# Minibinder variants against a Micromonospora carboxymuconolactone decarboxylase family protein

Target sequence: MALANAGAVAFGHTATLQVEPALAQLLRLRVAQINNCSYCLLVHHAAARTADIPPSKIETLTAWWETHLFTEEERAALAYAEALTRAADATVNNRFQEAHDRMTTHFTQDEILEIVGVVINMNVWTRLKLAEGAMPTTAPPV

Starting binder sequence: DDDFENFEDYVDEAFKRAKEVAKEYGDGSLDLAFDGVEEYFFEVDMNELDIEELIDFVTDYIERQ

Co-folded model of the target and the binder:
């Protein structure tokens, strides 16, 4: 709680991001998918739908590199978010410097920092919810 | 308590209500309202969720920014 709240406070100004809000939501959803947080998946799918992100983008997000639905900017950001999220996975060569170089062709330094903040914060959130044991059920909340 | 058939419907309603709250604060508040919903789901235990509490939380979240 305190650590996650500190991250939210530190990135509170990123809530009014220079980066498109739709992109930020796609990135949060992708992080939730990679971290296998079911609770986060339900929350962020609803956020994406309510923000009018096209259903086809949401539905194909787990295979974003195998479709033409995402712009080159979105593809660069998605690749970067995956590299950041999978940084500790020894079975994957993430090629961080290549992913970052690609970002610089689409985003300013300030925007890249915002994207880093969105991804890090979402990684914190997903992992805390997993540790909390937040497993959705079919039963409605009270 | 029985207004929602399942958890997904509750989550969908939370974002719809937050969108309505944002209208009272102007078009620039939509992103803040959604951030508030996400923060509420983060901070509140899944078993303690309450839609009216969420609305108050989101309203306060927007006003703190």
């Amino acid at each position: 709680m305190a650590l996650a709240n500190a991250g939210a406070v530190a990135f509170g100004h990123t809530a009014t991001l220079q980066v498109e809000p739709a992109l930020a939501q796609l990135l949060r959803l992708r992080v939730a998918q990679i971290n296998n947080c079911s609770y986060c998946l339900l929350v962020h799918h609803a956020a994406a739908r309510t923000a009018d992100i096209p259903p086809s983008k949401i539905e194909t997000l787990t295979a974003w590199w195998e479709t033409h639905l995402f712009t080159e900017e979105e593809r660069a950001a998605l690749a970067y978010a995956e590299a950041l999220t999978r940084a500790a996975d020894a079975t994957v060569n993430n090629r961080f410097q290549e992913a970052h170089d690609r970002m610089t062709t689409h985003f300013t330094q300030d925007e890249i920092l915002e994207i880093v903040g969105v991804v890090i914060n979402m990684n914190v959130w997903t992992r805390l919810k997993l540790a909390e044991g937040a497993m959705p059920t079919t039963a409605p909340p009270v | 308590d029985d207004d929602f058939e399942n958890f997904e419907d509750y989550v969908d309603e939370a974002f719809k209500r937050a969108k309505e709250v944002a209208k009272e604060y102007g078009d620039g508040s939509l992103d803040l309202a959604f951030d508030g919903v996400e923060e509420y789901f983060f901070e509140v235990d899944m078993n303690e969720l309450d839609i009216e509490e969420l609305i108050d939380f989101v309203t306060d979240y927007i006003e703190r920014q």

All structures and binding outcomes below were predicted computationally, and none was measured.

## The aromatic contacts and neighbouring loops

The first variant carried D45->S and Q65->L, at binder loop positions with no steady target contact. Its predicted interaction with the target suffered greatly relative to the starting design. No reliable binding pose emerged, a result the original contacts did not explain.

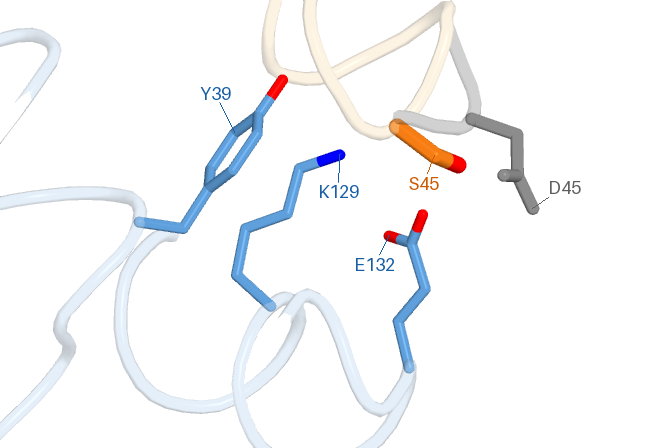
D45->S overlaid on the earlier pose near target Y39, K129 and E132, with the old side chain gray, the new one orange and target residues blue. Only one of the repeated predictions is pictured each time, with dashes for its possible hydrogen bonds; a bond that most other predictions lack is treated as absent in the text.

F15->L changed a helix 1 residue that rested on target V43, A46, A47 and T50. The prediction was a loss in affinity. The variant could not be placed confidently, perhaps because leucine covered this patch of small side chains less fully than a flat ring.

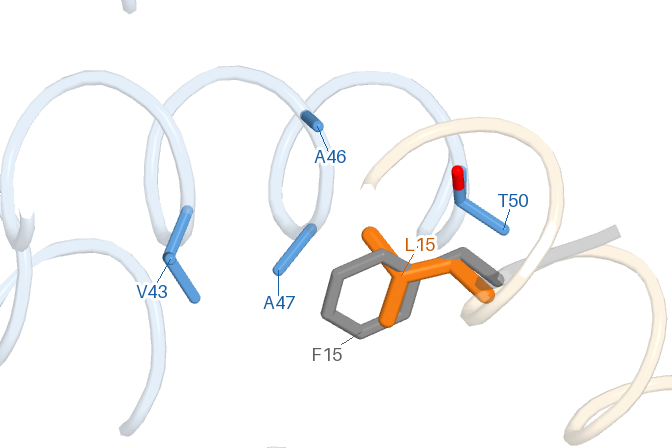
F15->L beside target V43, A46, A47 and T50.

F42->Y added a hydroxyl to a helix 2 ring that touched target A4, W125 and L128. The edit was predicted to raise binding, and the variant became the current lead. Y42 lay against target H44, M122, W125 and K129, retained the backbone hydrogen bond to K129 and formed a new hydrogen bond to H44. The site apparently suited an aromatic ring with a polar tip.

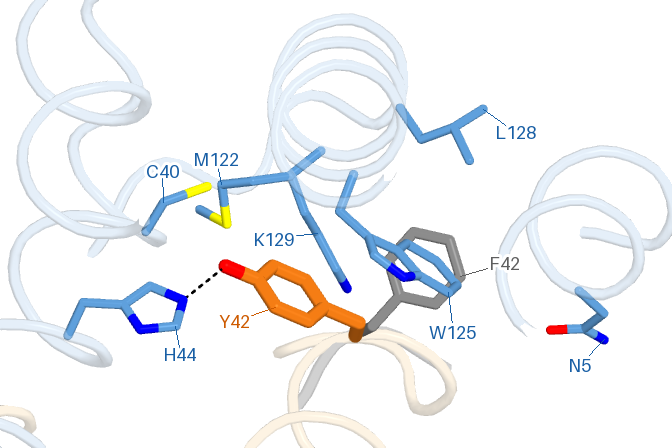
F42->Y among target H44, M122, W125, L128 and K129.

F41->L was paired with N47->Y. In helix 2, F41 contacted target Y39 and V43 and made backbone hydrogen bonds to Y39 and K129, while loop residue N47 had no lasting partner. The edits strongly destabilized the modelled complex, leaving no dependable pose. Lost aromatic packing was a plausible cause, although the two edits were not separated.

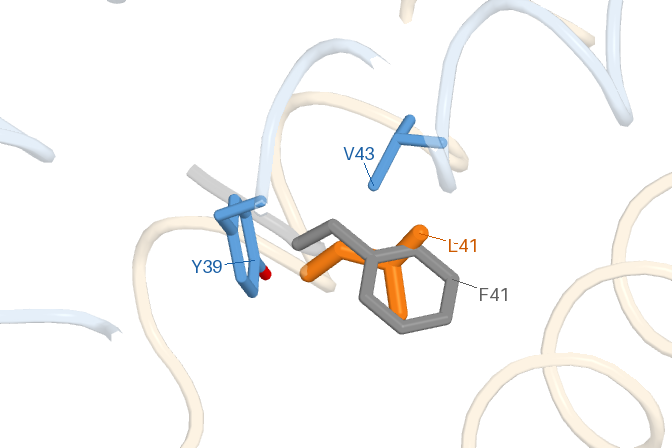
F41->L beside target Y39 and V43.

D2->N changed a loop residue without steady contacts, and Y42->F removed the hydroxyl bonded to target H44. The binder was expected to bind less tightly than the current lead. N2 found no partner, and F42 returned to target A4, W125 and L128 without the H44 bond, again suggesting that the hydroxyl mattered.

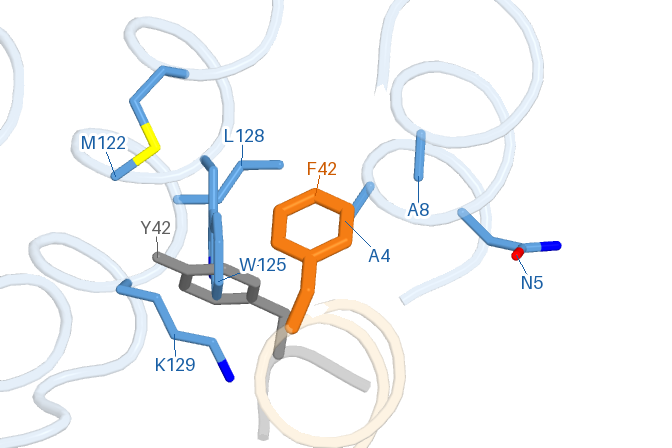
Y42->F near target A4, M122, W125, L128 and K129.

## The helical faces and the N-terminal loop

N6->V altered a loop residue touching target T138, and D31->E lengthened a helix 2 residue lying against target P21. Together they made the binder much less sticky toward the target in the prediction. With no trustworthy pose, neither the branched valine nor the longer acid could be singled out.

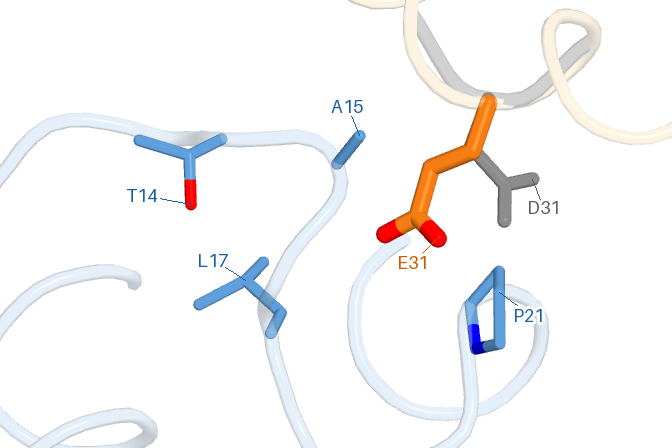
D31->E overlaid on the earlier pose near target T14, A15, L17 and P21.

E8->H, F15->M and F41->T were introduced together. E8 in helix 1 formed a salt bridge with target R49, F15 covered target V43, A46, A47 and T50, and F41 met target Y39 and V43. The computed interaction suffered severely, and the binder had no well-defined placement. Removing a charge pair and both rings flanking target V43 probably cost too much, though each edit's share was unknown.

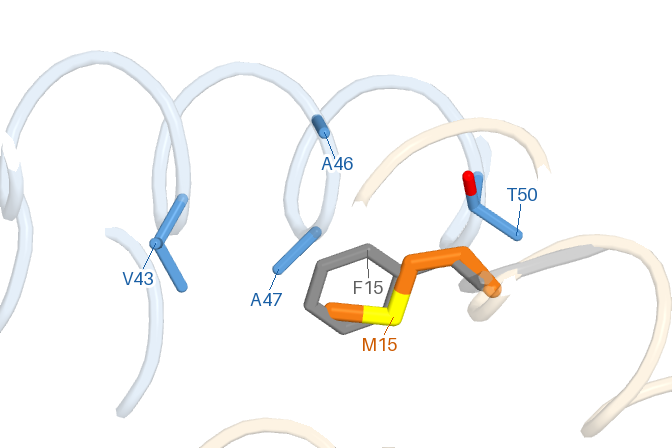
F15->M overlaid on the earlier pose beside target V43, A46, A47 and T50.

E43->G removed a helix 2 side chain that only grazed target N5 and W125. The model pointed to a loss in affinity. G43 made no steady contact. Glycine may have loosened the end of the helix, since so little packing was given up.

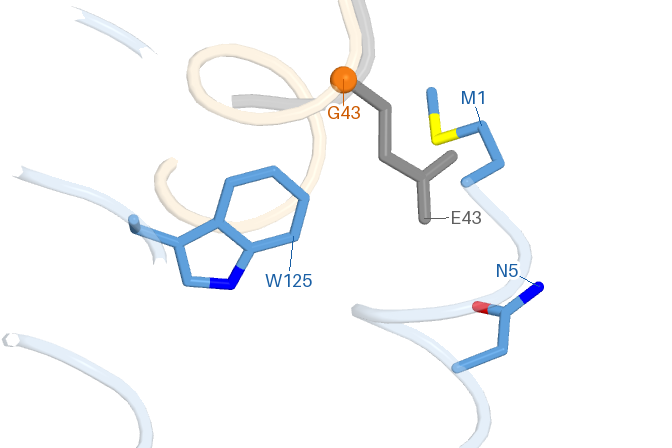
E43->G near target M1, N5 and W125.

D3->Y replaced an N-terminal loop residue that had no persistent target contact. The edit was predicted to lower binding sharply. No credible pose remained, and the contacts offered no explanation.

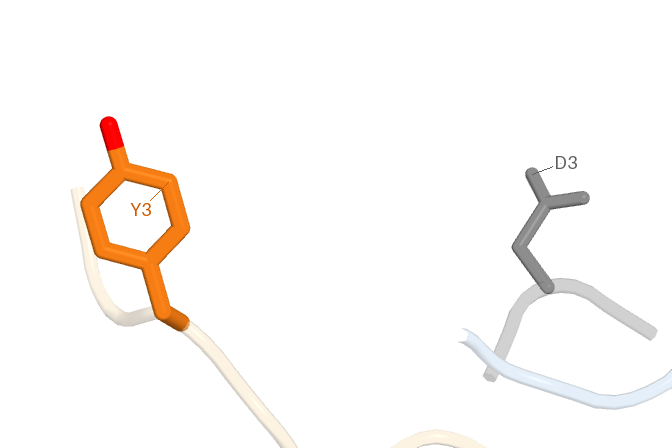
D3->Y overlaid on the earlier pose, with no target residue close enough to draw.

F34->Q and Y61->N replaced two rings with amides. F34 in helix 2 sat on target T50 and A51, and Y61 in helix 3 brushed target H13. The pair greatly destabilized the predicted complex, and its geometry became uncertain. Glutamine may have matched this largely nonpolar patch poorly, and either edit could have weakened the binder's own packing.

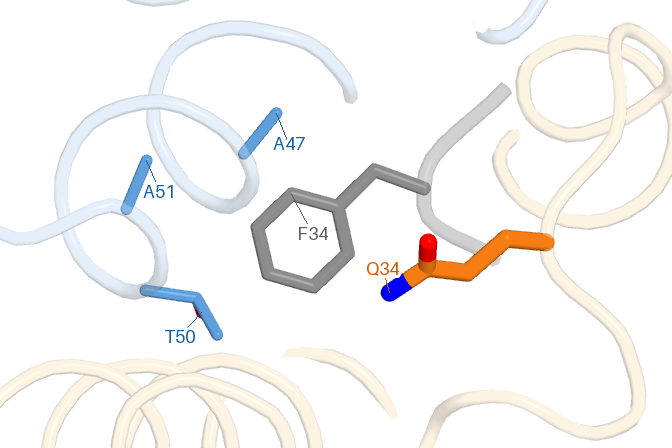
F34->Q overlaid on the earlier pose beside target A47, T50 and A51.

## The acidic residues around helices 1 and 2

D35->A, E43->G and D45->P removed three acids. D35 in helix 2 touched target H13, E43 grazed target N5 and W125, and in the current lead the loop residue D45 lay near the like-charged target E132. The variant was expected to bind more tightly and became the current lead.

A35 still touched target H13, G43 skimmed target M1 and W125, and P45 lightly met target K129 and E132. Binder M46 gained a backbone hydrogen bond to target E132. Relief of charge repulsion and a stiffer loop may have helped, but the earlier variant containing D45->S had fared badly, so losing that charge was no guarantee. E43->G had been unfavorable alone, suggesting that its partners offset it or changed its effect.

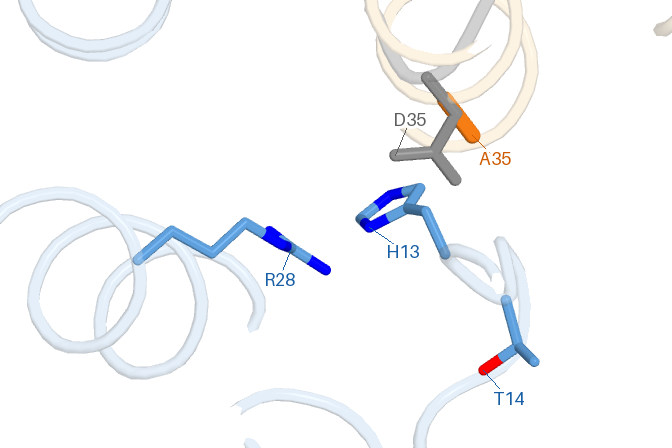
D35->A near target H13, T14 and R28.

F7->H changed a helix 1 ring nestled among target Y39, L42, P136 and P141. The binder was predicted to be far less sticky. H7 kept the proline contacts and hydrogen-bonded to the backbone of target T137, but left Y39 and L42. Binder E8 lost its salt bridge to target R49, V11 left target A46, and K19 lost its hydrogen bond to target T50, while E38 gained one to target H13. The smaller, more polar ring seemed to have dislodged helix 1, at a cost the new bonds did not repay.

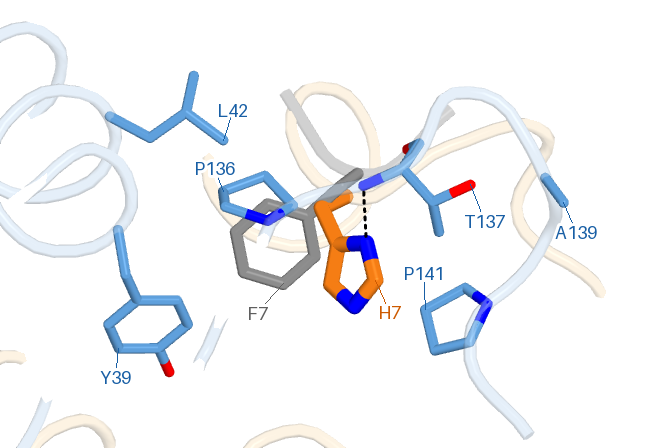
F7->H among target Y39, L42, P136, T137 and P141.

N6->S and E39->S shortened a loop residue resting on target T138 and a helix 2 residue in faint contact with target A8 and H13. The predicted interaction benefited, and this variant became the current lead. S6 skimmed target T138, A139 and P140, while S39 sat against target G7 and A8 and hydrogen-bonded to their backbone. Binder A35, E38 and Y42 all gained contact with target F11, although L32 left target A15. The small serine at 39 may have let the target's N-terminal helix approach more closely, but neither edit was tested alone.

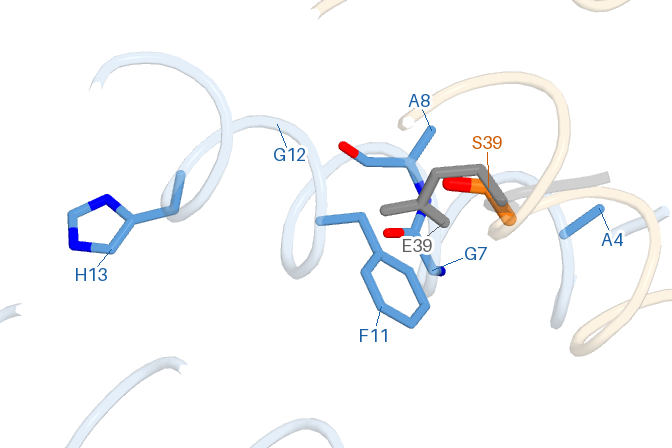
E39->S near target A4, G7, A8, F11, G12 and H13.

E5->A trimmed a loop residue at the fringe of target T138 and P140. The computed result was a loss in affinity. A5 kept those faint contacts, but binder D31 left target A15, and A35 and E38 left target F11. The effect appeared indirect, and the local contacts did not account for it.

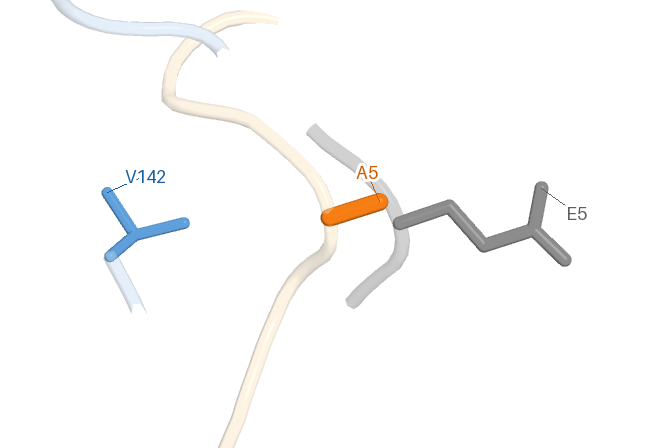
E5->A near target V142.

## The interface rim and the loops flanking helix 2

F4->M, P45->I and R64->L changed three lightly engaged residues. In the loops, F4 brushed target P140 and P45 brushed target K129 and E132, while R64 in helix 3 just reached target N5. The edits were predicted to lower binding substantially, and no convincing pose was found. Losing proline's restraint on the loop was one possible cause, since the small contacts explained little.

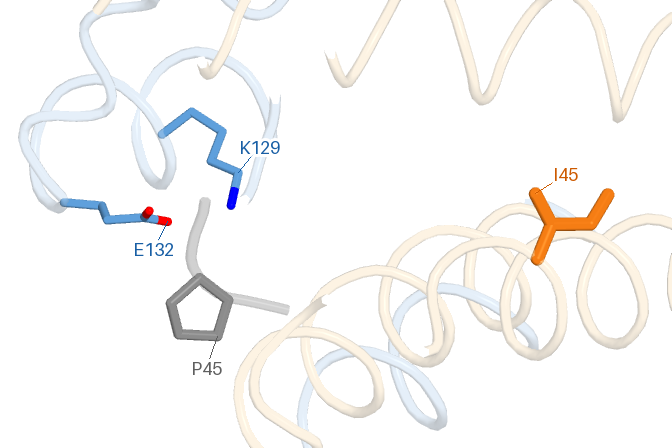
P45->I overlaid on the earlier pose near target K129 and E132.

G28->K and N47->Y in the loops accompanied G36->A in helix 2, all at positions without steady target contacts. The set destabilized the modelled complex. None of the new side chains found a partner. Binder L49 gained packing on target P141, but E38 lost it on target F11, so replacing the glycines may have subtly shifted helix 2.

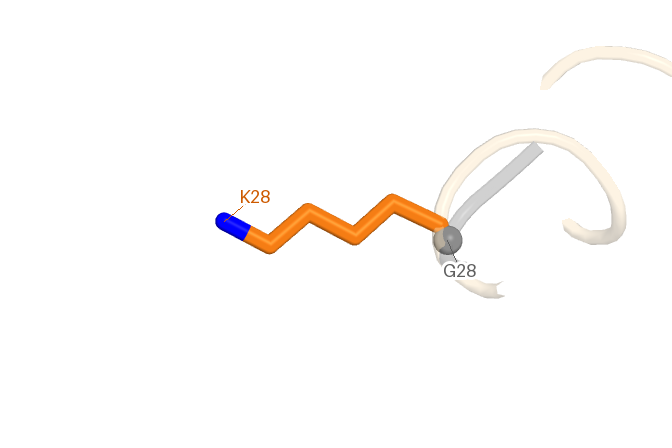
G28->K, with no target residue close enough to draw.

S29->Y, F41->L and L49->Q were combined. S29 in helix 2 had no regular partner, F41 lay on target Y39 and V43, and loop residue L49 grazed target Y39 and P141. The binder was expected to bind much less tightly and could not be positioned reliably. Thinner hydrophobic cover around target Y39 was a possible reason.

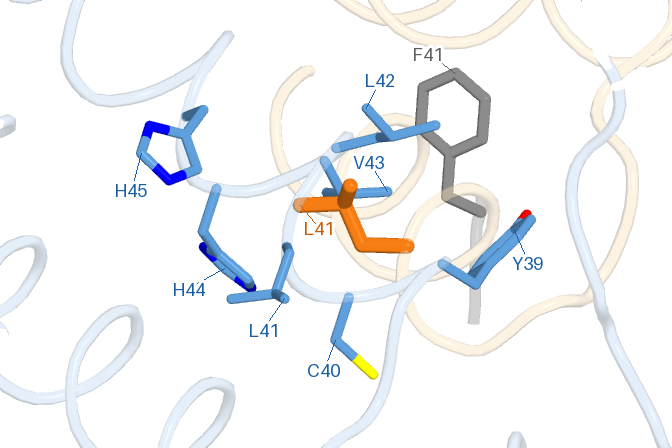
F41->L overlaid on the earlier pose beside target residues Y39 through H45.

F41->L and L49->Q were also tried with S29 retained, again changing two neighbours of target Y39. The pair made the binder much less sticky in the model, with no settled pose. The loss therefore did not require S29->Y. Every variant lacking F41 had fared very poorly, which implicated the ring, although it was never replaced alone.

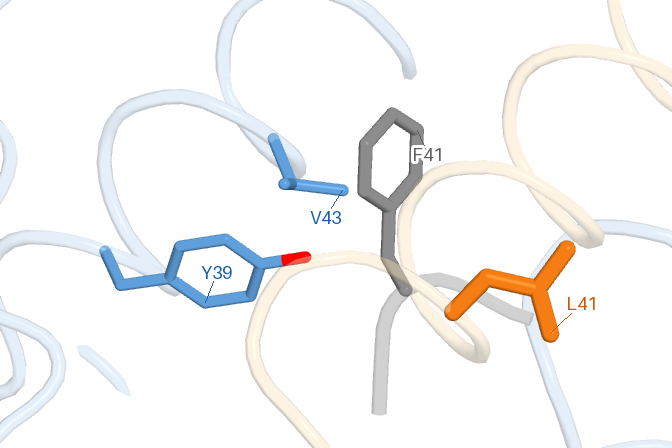
F41->L next to target Y39 and V43.

## The interface as a whole

The best design carried N6->S, D35->A, E39->S, F42->Y, E43->G and D45->P. It had a confidently modelled interface and was predicted to bind far better than the starting design.

Final binder sequence: DDDFESFEDYVDEAFKRAKEVAKEYGDGSLDLAFAGVESYFYGVPMNELDIEELIDFVTDYIERQ

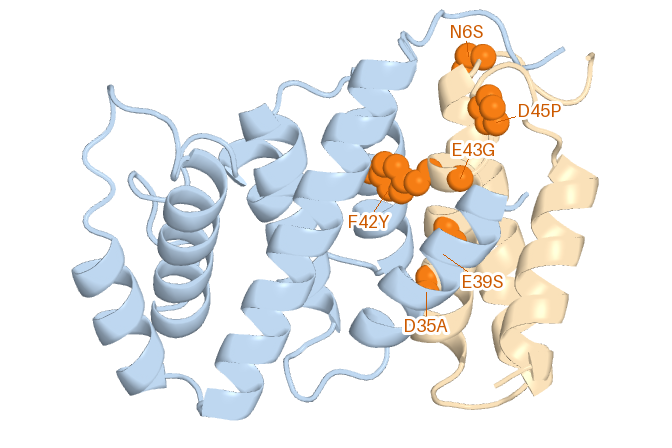
The final complex, with the target pale blue, the binder pale orange and side chains that differ from the start shown as orange spheres.

The predictions favored an aromatic binding face. Single edits supported binder F7 against target Y39, L42, P136 and P141, F15 across target V43, A46, A47 and T50, and Y42 beside target W125 with a hydrogen bond to H44. Combined edits also argued, less directly, for keeping F34 and F41.

Around these rings, the preferred model had salt bridges from binder E8 and D12 to target R49 and from K19 to target D52, and a hydrogen bond from E38 to target Q25. Binder F57 and Y61 also met the target's N-terminal helix. Small residues at binder positions 35 and 39, near target F11, G7 and A8, and proline at 45, near target E132, were favored as parts of combined edits.

The predictions disfavored smaller or more polar replacements for F7 and F15, removal of the Y42 hydroxyl, and glycine at 43 on its own. They also cautioned against treating the binder's N-terminal acids as dispensable, because replacing D3 or E5 weakened predicted binding despite little or no direct contact.